# A minibinder against a Knr4/Smi1-like domain

The starting design is a 77-residue minibinder that rests its second and third helices against a Knr4/Smi1-like domain-containing protein from Eubacteriales. All structures and binding outcomes here are computed, with no experimental measurement behind them.

Target sequence: MAIKSFGQAKMEDIRLIEKKYDVKLPDDYINFLLDYNGGDVELDDDNNVYVRYLKNYIHVDILLGINTGNTDLDIEKWTDDYKHDMREGMIIIGHSYEHGFIVLNCYPNNQCISYWDDTYEFECSDDESNNYFMTDTFNELVKGII

Starting binder sequence: HDLSDEEYQAGVDALVAEIAPQVDPPFNKALVRVAGKRKAKLRKKKGTPKRYALALLRKKLERLAPFFRAIEERRRQ

Helix 2 runs from the target's Leu43 past its acidic Glu98 and Glu121. On helix 3, the binder's Phe67 packs against target Ile62, Trp78 and His95, while Arg63 forms a salt bridge to target Asp118. Each design edits the parent sequence, the best binder so far.

## Helix 2 and the target's acidic loops

The first design has glutamate in place of Ala30, which packs on target Leu43, and tyrosine in place of Arg43, which has no steady contact. This variant should bind more tightly and becomes the parent sequence. Glu30 keeps the packing, Tyr43 makes no lasting contact, and the binder's Arg33 gains a salt bridge to target Glu98. That bridge may help, but neither edit can be credited alone.

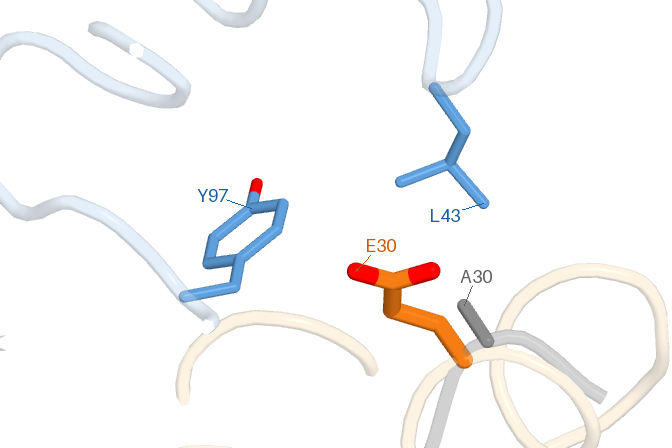
Glutamate in place of Ala30 near target Leu43 and Tyr97, with the old side chain gray, the new one orange and target residues blue. Each close-up shows one of several predicted models, with close polar atoms joined by dashes; the discussion ignores those that don't recur across predictions.

Next come phenylalanine in place of Ala35, which has no steady contact, and arginine in place of Lys59, which grazes target Tyr82, Asp118 and Thr119. The predicted effect is strongly unfavorable. Arg59 pairs with target Asp118 and Phe35 brushes target Tyr97, but the binder's Arg33 and Lys37 lose hold of target Glu98, which may outweigh those gains.

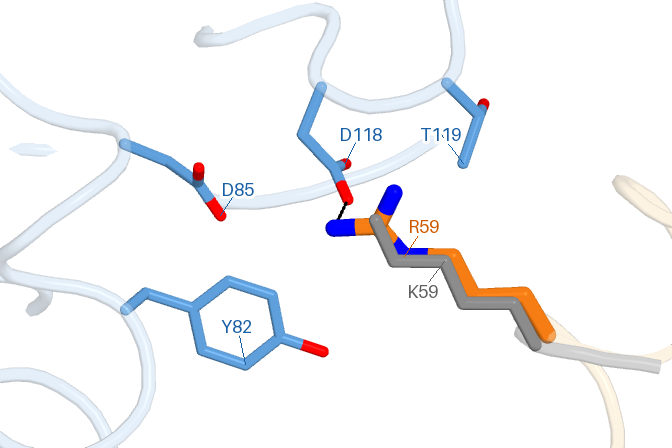
Arginine in place of Lys59, with target Tyr82, Asp85, Asp118 and Thr119.

Phenylalanine in place of the noncontacting Ala35 is then paired with tyrosine in place of Leu56, which packs on target Thr119. This binder is computed to bind far more weakly than the parent sequence. No reliable pose emerges, so contacts cannot explain the loss.

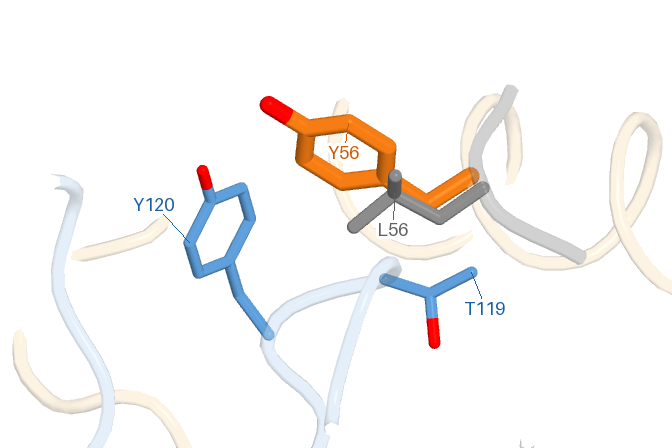
Tyrosine in place of Leu56, with target Thr119 and Tyr120.

## The hydrophobic patch and its flanks

The next design has serine in place of Phe67, which packs on target Ile62, Trp78 and His95, and tyrosine in place of Ala70, which sits against target Asn70 and Leu73. The variant is a much weaker predicted binder, with no dependable placement. Serine may leave a hydrophobic gap, or tyrosine may crowd a tight space.

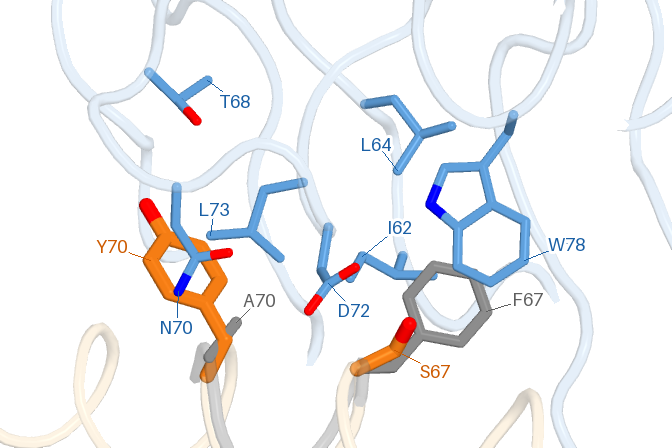
Serine in place of Phe67 and tyrosine in place of Ala70, overlaid on the earlier pose near target Ile62, Asn70, Leu73 and Trp78.

Another puts phenylalanine in place of Arg33, the salt-bridge partner of target Glu98, and methionine in place of Leu56, which rests on target Thr119. In the predictions, the pair seems highly unfavorable to binding. The pose is uncertain; losing a charge that complements the acidic loop is one possible cause.

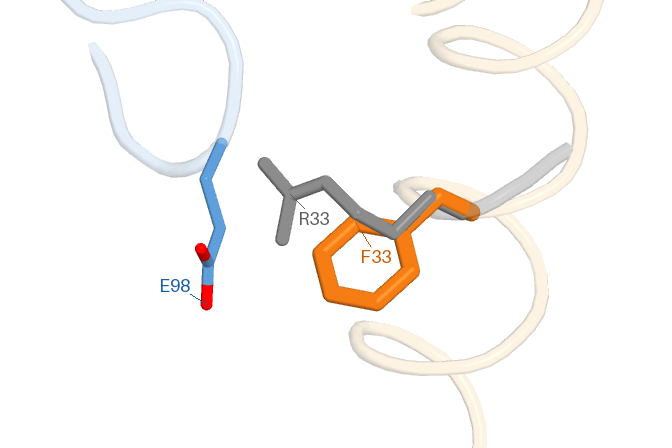
Phenylalanine in place of Arg33, overlaid on the earlier pose beside target Glu98.

Glutamine in place of Glu30, which packs on target Leu43, accompanies asparagine in place of Glu73, which hydrogen-bonds to target Asn70. This variant should bind far less tightly. Gln30 only skims target Tyr97, the shorter Asn73 loses the hydrogen bond, and the binder's Pro26 leaves target Leu43. Loosening both flanks together may account for the drop.

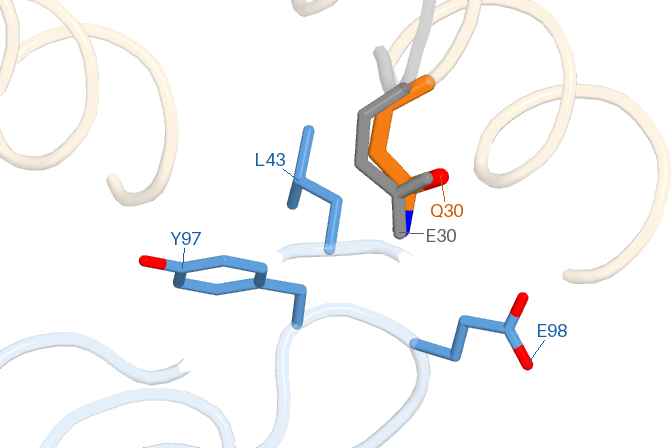
Glutamine in place of Glu30, with target Leu43, Tyr97 and Glu98.

The following design has tyrosine in place of Arg63 and histidine in place of Ile71. Arg63 packs on target Trp78, His95 and Phe101, hydrogen-bonds to Tyr82 and His95, and pairs with Asp118; Ile71 packs on target Asp40 and Ile62. The computed effect is strongly unfavorable, and no clear pose is found. A rigid ring may fit poorly at 63, or polar histidine may suit the largely hydrophobic site at 71 badly.

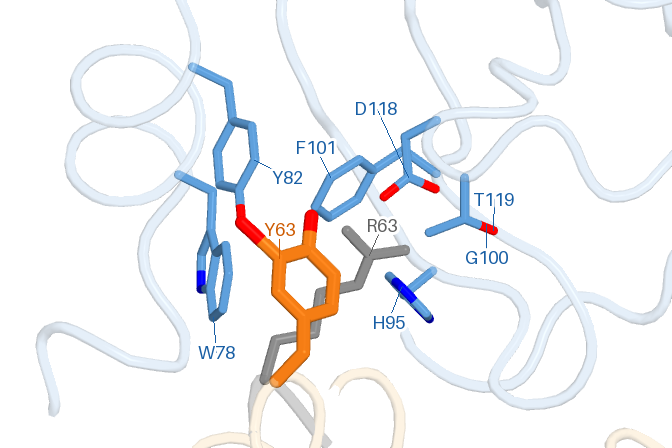
Tyrosine in place of Arg63, with target Trp78, Tyr82, His95, Phe101 and Asp118.

## The acidic rim and the face of helix 3

Arginine in place of Leu42, which has no steady contact, comes with lysine in place of Pro66, which packs on target Asp72. This binder is predicted to bind more strongly and becomes the parent sequence. Arg42 forms salt bridges to target Glu98 and Glu121, and Lys66 packs on target Asp72 and Trp78 despite the like charge of target Lys77 nearby. The binder's Arg38 and Lys39 gain contacts with the glutamates, while Arg33's bridge and the packing of Pro26 and Glu30 on target Leu43 disappear. Better charge pairing may contribute, as may removing a proline from a helix.

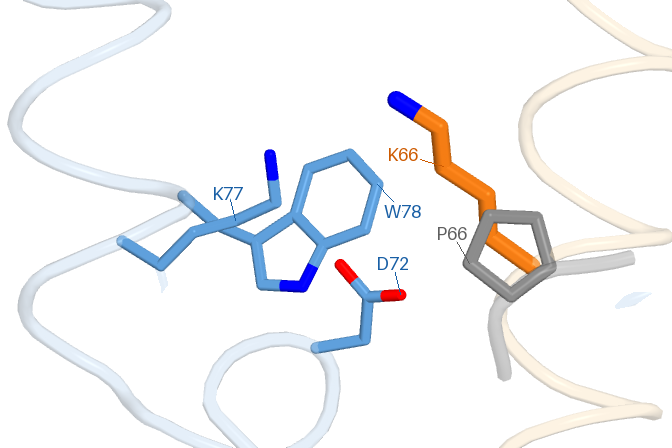
Lysine in place of Pro66, with target Asp72, Lys77 and Trp78.

The next design carries tyrosine in place of Leu56, which packs on target Thr119, and leucine in place of Ile71, now against target Phe6, Asp40, Ile62 and Leu73. The variant is a stronger predicted binder, and both edits are kept. Leu71 retains the same partners, while Tyr56 extends its packing to target Tyr120, a plausible source of the gain. Tyrosine's earlier poor showing evidently depended on its companion edit or the surrounding sequence.

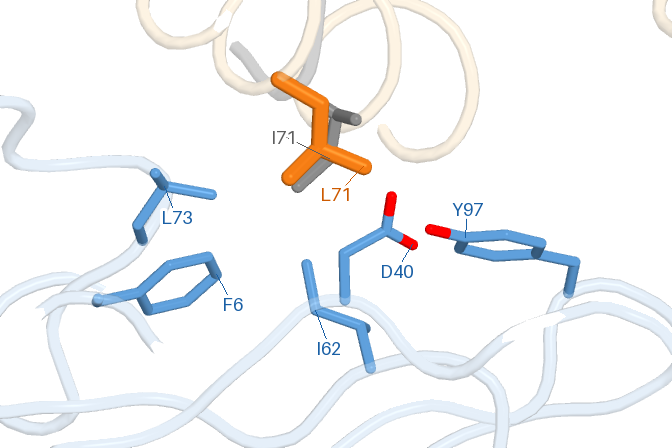
Leucine in place of Ile71, with target Phe6, Asp40, Ile62, Leu73 and Tyr97.

## The loop around target Tyr97 and Glu98

Lysine in place of Ala10 and phenylalanine in place of Ala35 alter positions without steady contacts. Together they seem unfavorable to predicted binding. Lys10 stays off the target, and Phe35 only brushes target Tyr97 and Glu98. The binder's Arg38 loses its bridge to Glu98 and Lys39 its backbone hydrogen bonds to that loop, so the ring may disturb its neighbors without seating itself.

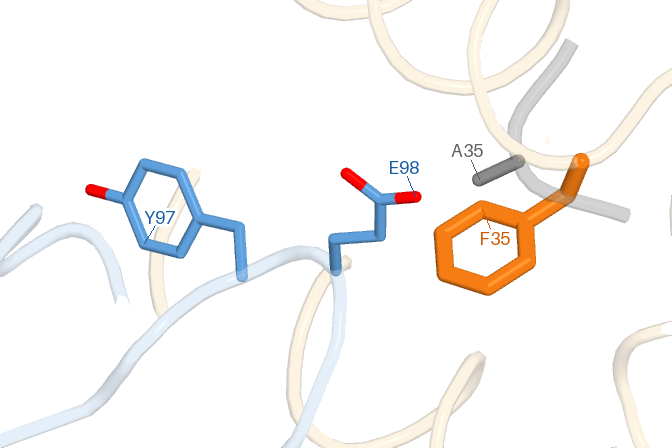
Phenylalanine in place of Ala35, with target Tyr97 and Glu98.

Another design has arginine in place of Lys59, which packs on target Thr119, and leucine in place of Phe68, which packs on target Tyr97. It should bind less tightly. Arg59 again pairs with target Asp118, but Leu68 makes no steady contact, and the binder's Arg38 and Lys39 lose their bonds to the loop. Lost aromatic packing may matter, although Arg59 has now appeared in two weaker designs.

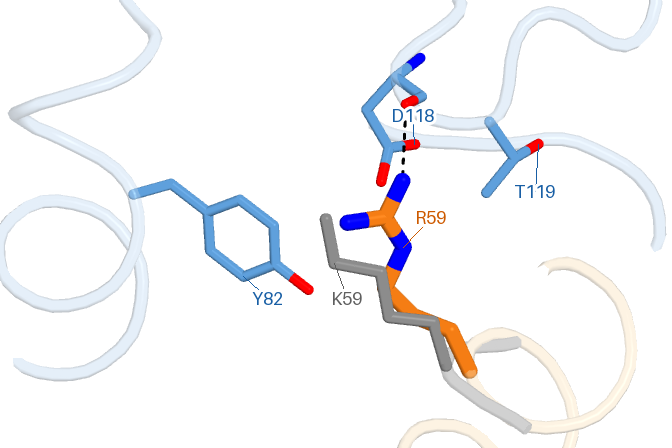
Arginine in place of Lys59, with target Tyr82, Asp118 and Thr119.

Phenylalanine in place of the noncontacting Ala35 is next combined with alanine in place of Lys39, which hydrogen-bonds to the backbone of target Tyr97 and Glu98. The predicted effect is favorable, making this the parent sequence. Phe35 now packs on both residues, Ala39 grazes target Glu121, and the binder's Lys60 gains a hydrogen bond to the Glu98 backbone. Every earlier Phe35 design retained Lys39, one helical turn away, so shortening it may give the ring room.

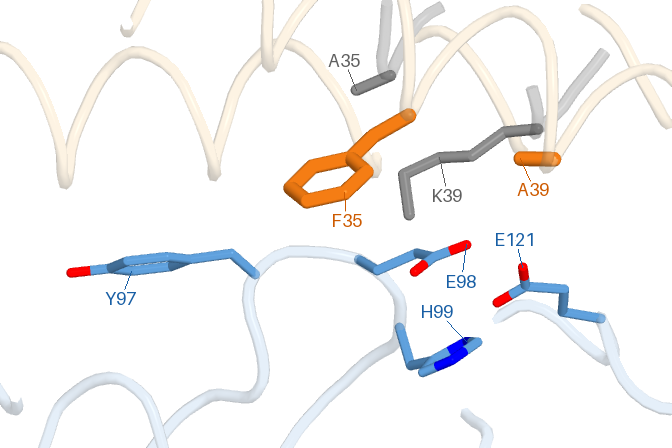
Phenylalanine in place of Ala35 and alanine in place of Lys39, with target Tyr97, Glu98, His99 and Glu121.

## Packing sites, charged contacts and the periphery

Glutamine in place of Arg58, which has no steady contact, accompanies isoleucine in place of Leu71, which packs on target Phe6, Asp40, Ile62 and Leu73. This binder is computed to bind about as strongly as the parent sequence, which is retained. Gln58 stays clear and Ile71 keeps the same partners, suggesting that Tyr56 supplied the earlier gain.

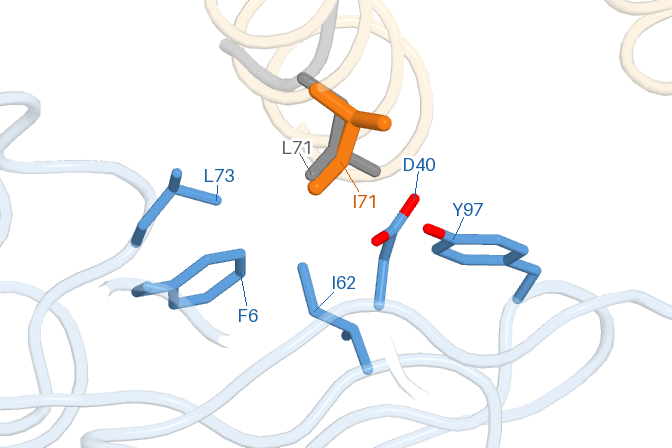
Isoleucine in place of Leu71, with target Phe6, Asp40, Ile62, Leu73 and Tyr97.

The next design has glutamate in place of Arg38, which pairs with target Glu98, and threonine in place of Arg63, which packs on target Trp78 and Phe101 and bonds to Tyr82, His95, His99 and Asp118. Its predicted binding is little different, and neither edit is kept. Glu38 scarcely meets Glu98. Thr63 loses the polar bonds but packs on target Trp78, His95 and Phe101, while the binder's Phe67 adds target Leu64 and Phe101. Packing may compensate for the lost salt bridges.

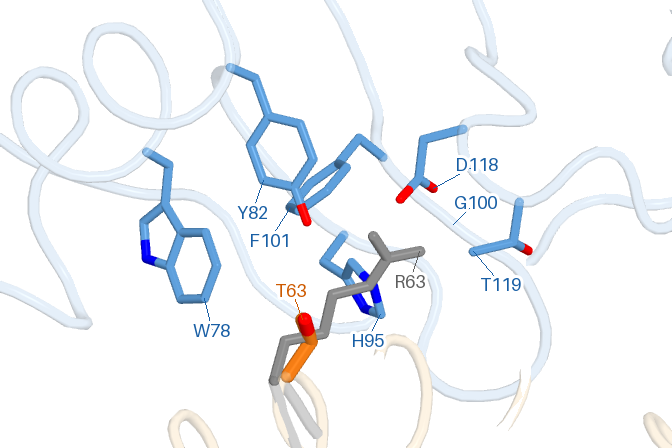
Threonine in place of Arg63, with target Trp78, Tyr82, His95, Phe101 and Asp118.

Glutamate in place of Asp24 and lysine in place of Tyr52 change residues with no steady target contact. They seem inconsequential for predicted binding and are not retained. Both remain off the interface, and the binder's Arg75 loses its bridge to target Asp40 at no apparent cost.

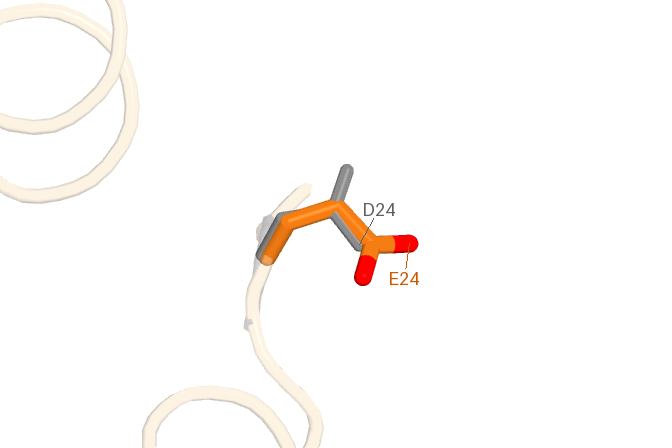
Glutamate in place of Asp24, with no target residue near enough to draw.

Glutamine in place of Arg42, which packs and pairs with target Glu98 and Glu121, comes with glycine in place of Ala70, which packs on target Leu73. This variant should bind about as well as the parent sequence, which stands. Gln42 still packs on target Glu121, and Gly70 lightly touches target Asn70 and Leu73. Arg42's salt bridges thus appear dispensable here.

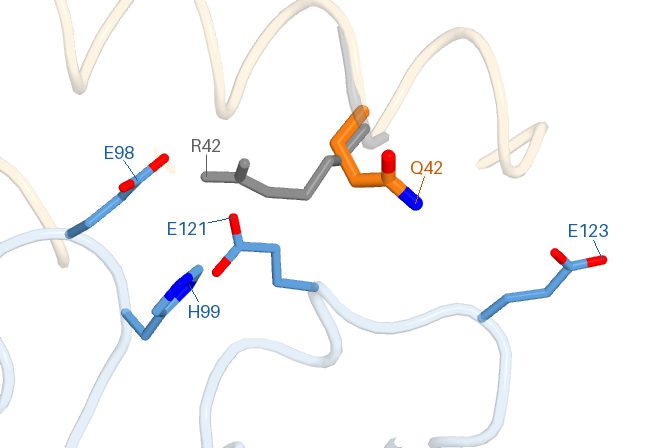
Glutamine in place of Arg42, with target Glu98, His99, Glu121 and Glu123.

## The complete interface

The best design carries Glu30, Phe35, Ala39, Arg42, Tyr43, Tyr56, Lys66 and Leu71. It is predicted to bind far better than the start, with a confidently modelled interface.

Final binder sequence: HDLSDEEYQAGVDALVAEIAPQVDPPFNKELVRVFGKRAAKRYKKKGTPKRYALAYLRKKLERLAKFFRALEERRRQ

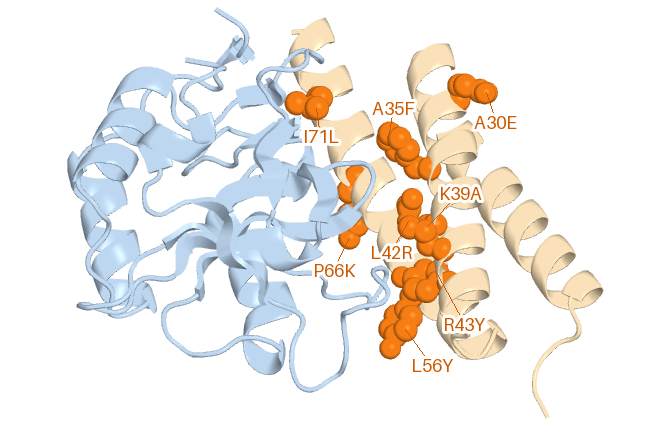
The final complex, with the target pale blue, the binder pale orange and side chains that differ from the start as orange spheres.

The predictions favor hydrophobic packing along binder helix 3: Phe67 against target Ile62, Trp78 and His95, leucine or isoleucine at 71 against target Phe6 and Leu73, and a small residue at 70. Aromatic side chains suit the target's loops, with binder Phe68 and Phe35 on Tyr97, Tyr56 on Thr119 and Tyr120, and Tyr43 now packing and hydrogen-bonding at Thr119. Phe35 is favored only alongside Ala39.

Basic binder residues at 38, 42, 60 and 63 complement target Glu98, Glu121 and Asp118, although the bridges from 38, 42 and 63 appear replaceable when nearby packing survives. The predictions discourage shrinking Phe67 or Phe68, enlarging Ala70, shortening Glu73, and placing arginine at 59, tyrosine at 63 or histidine at 71. Each caution rests on paired edits, so individual blame remains uncertain.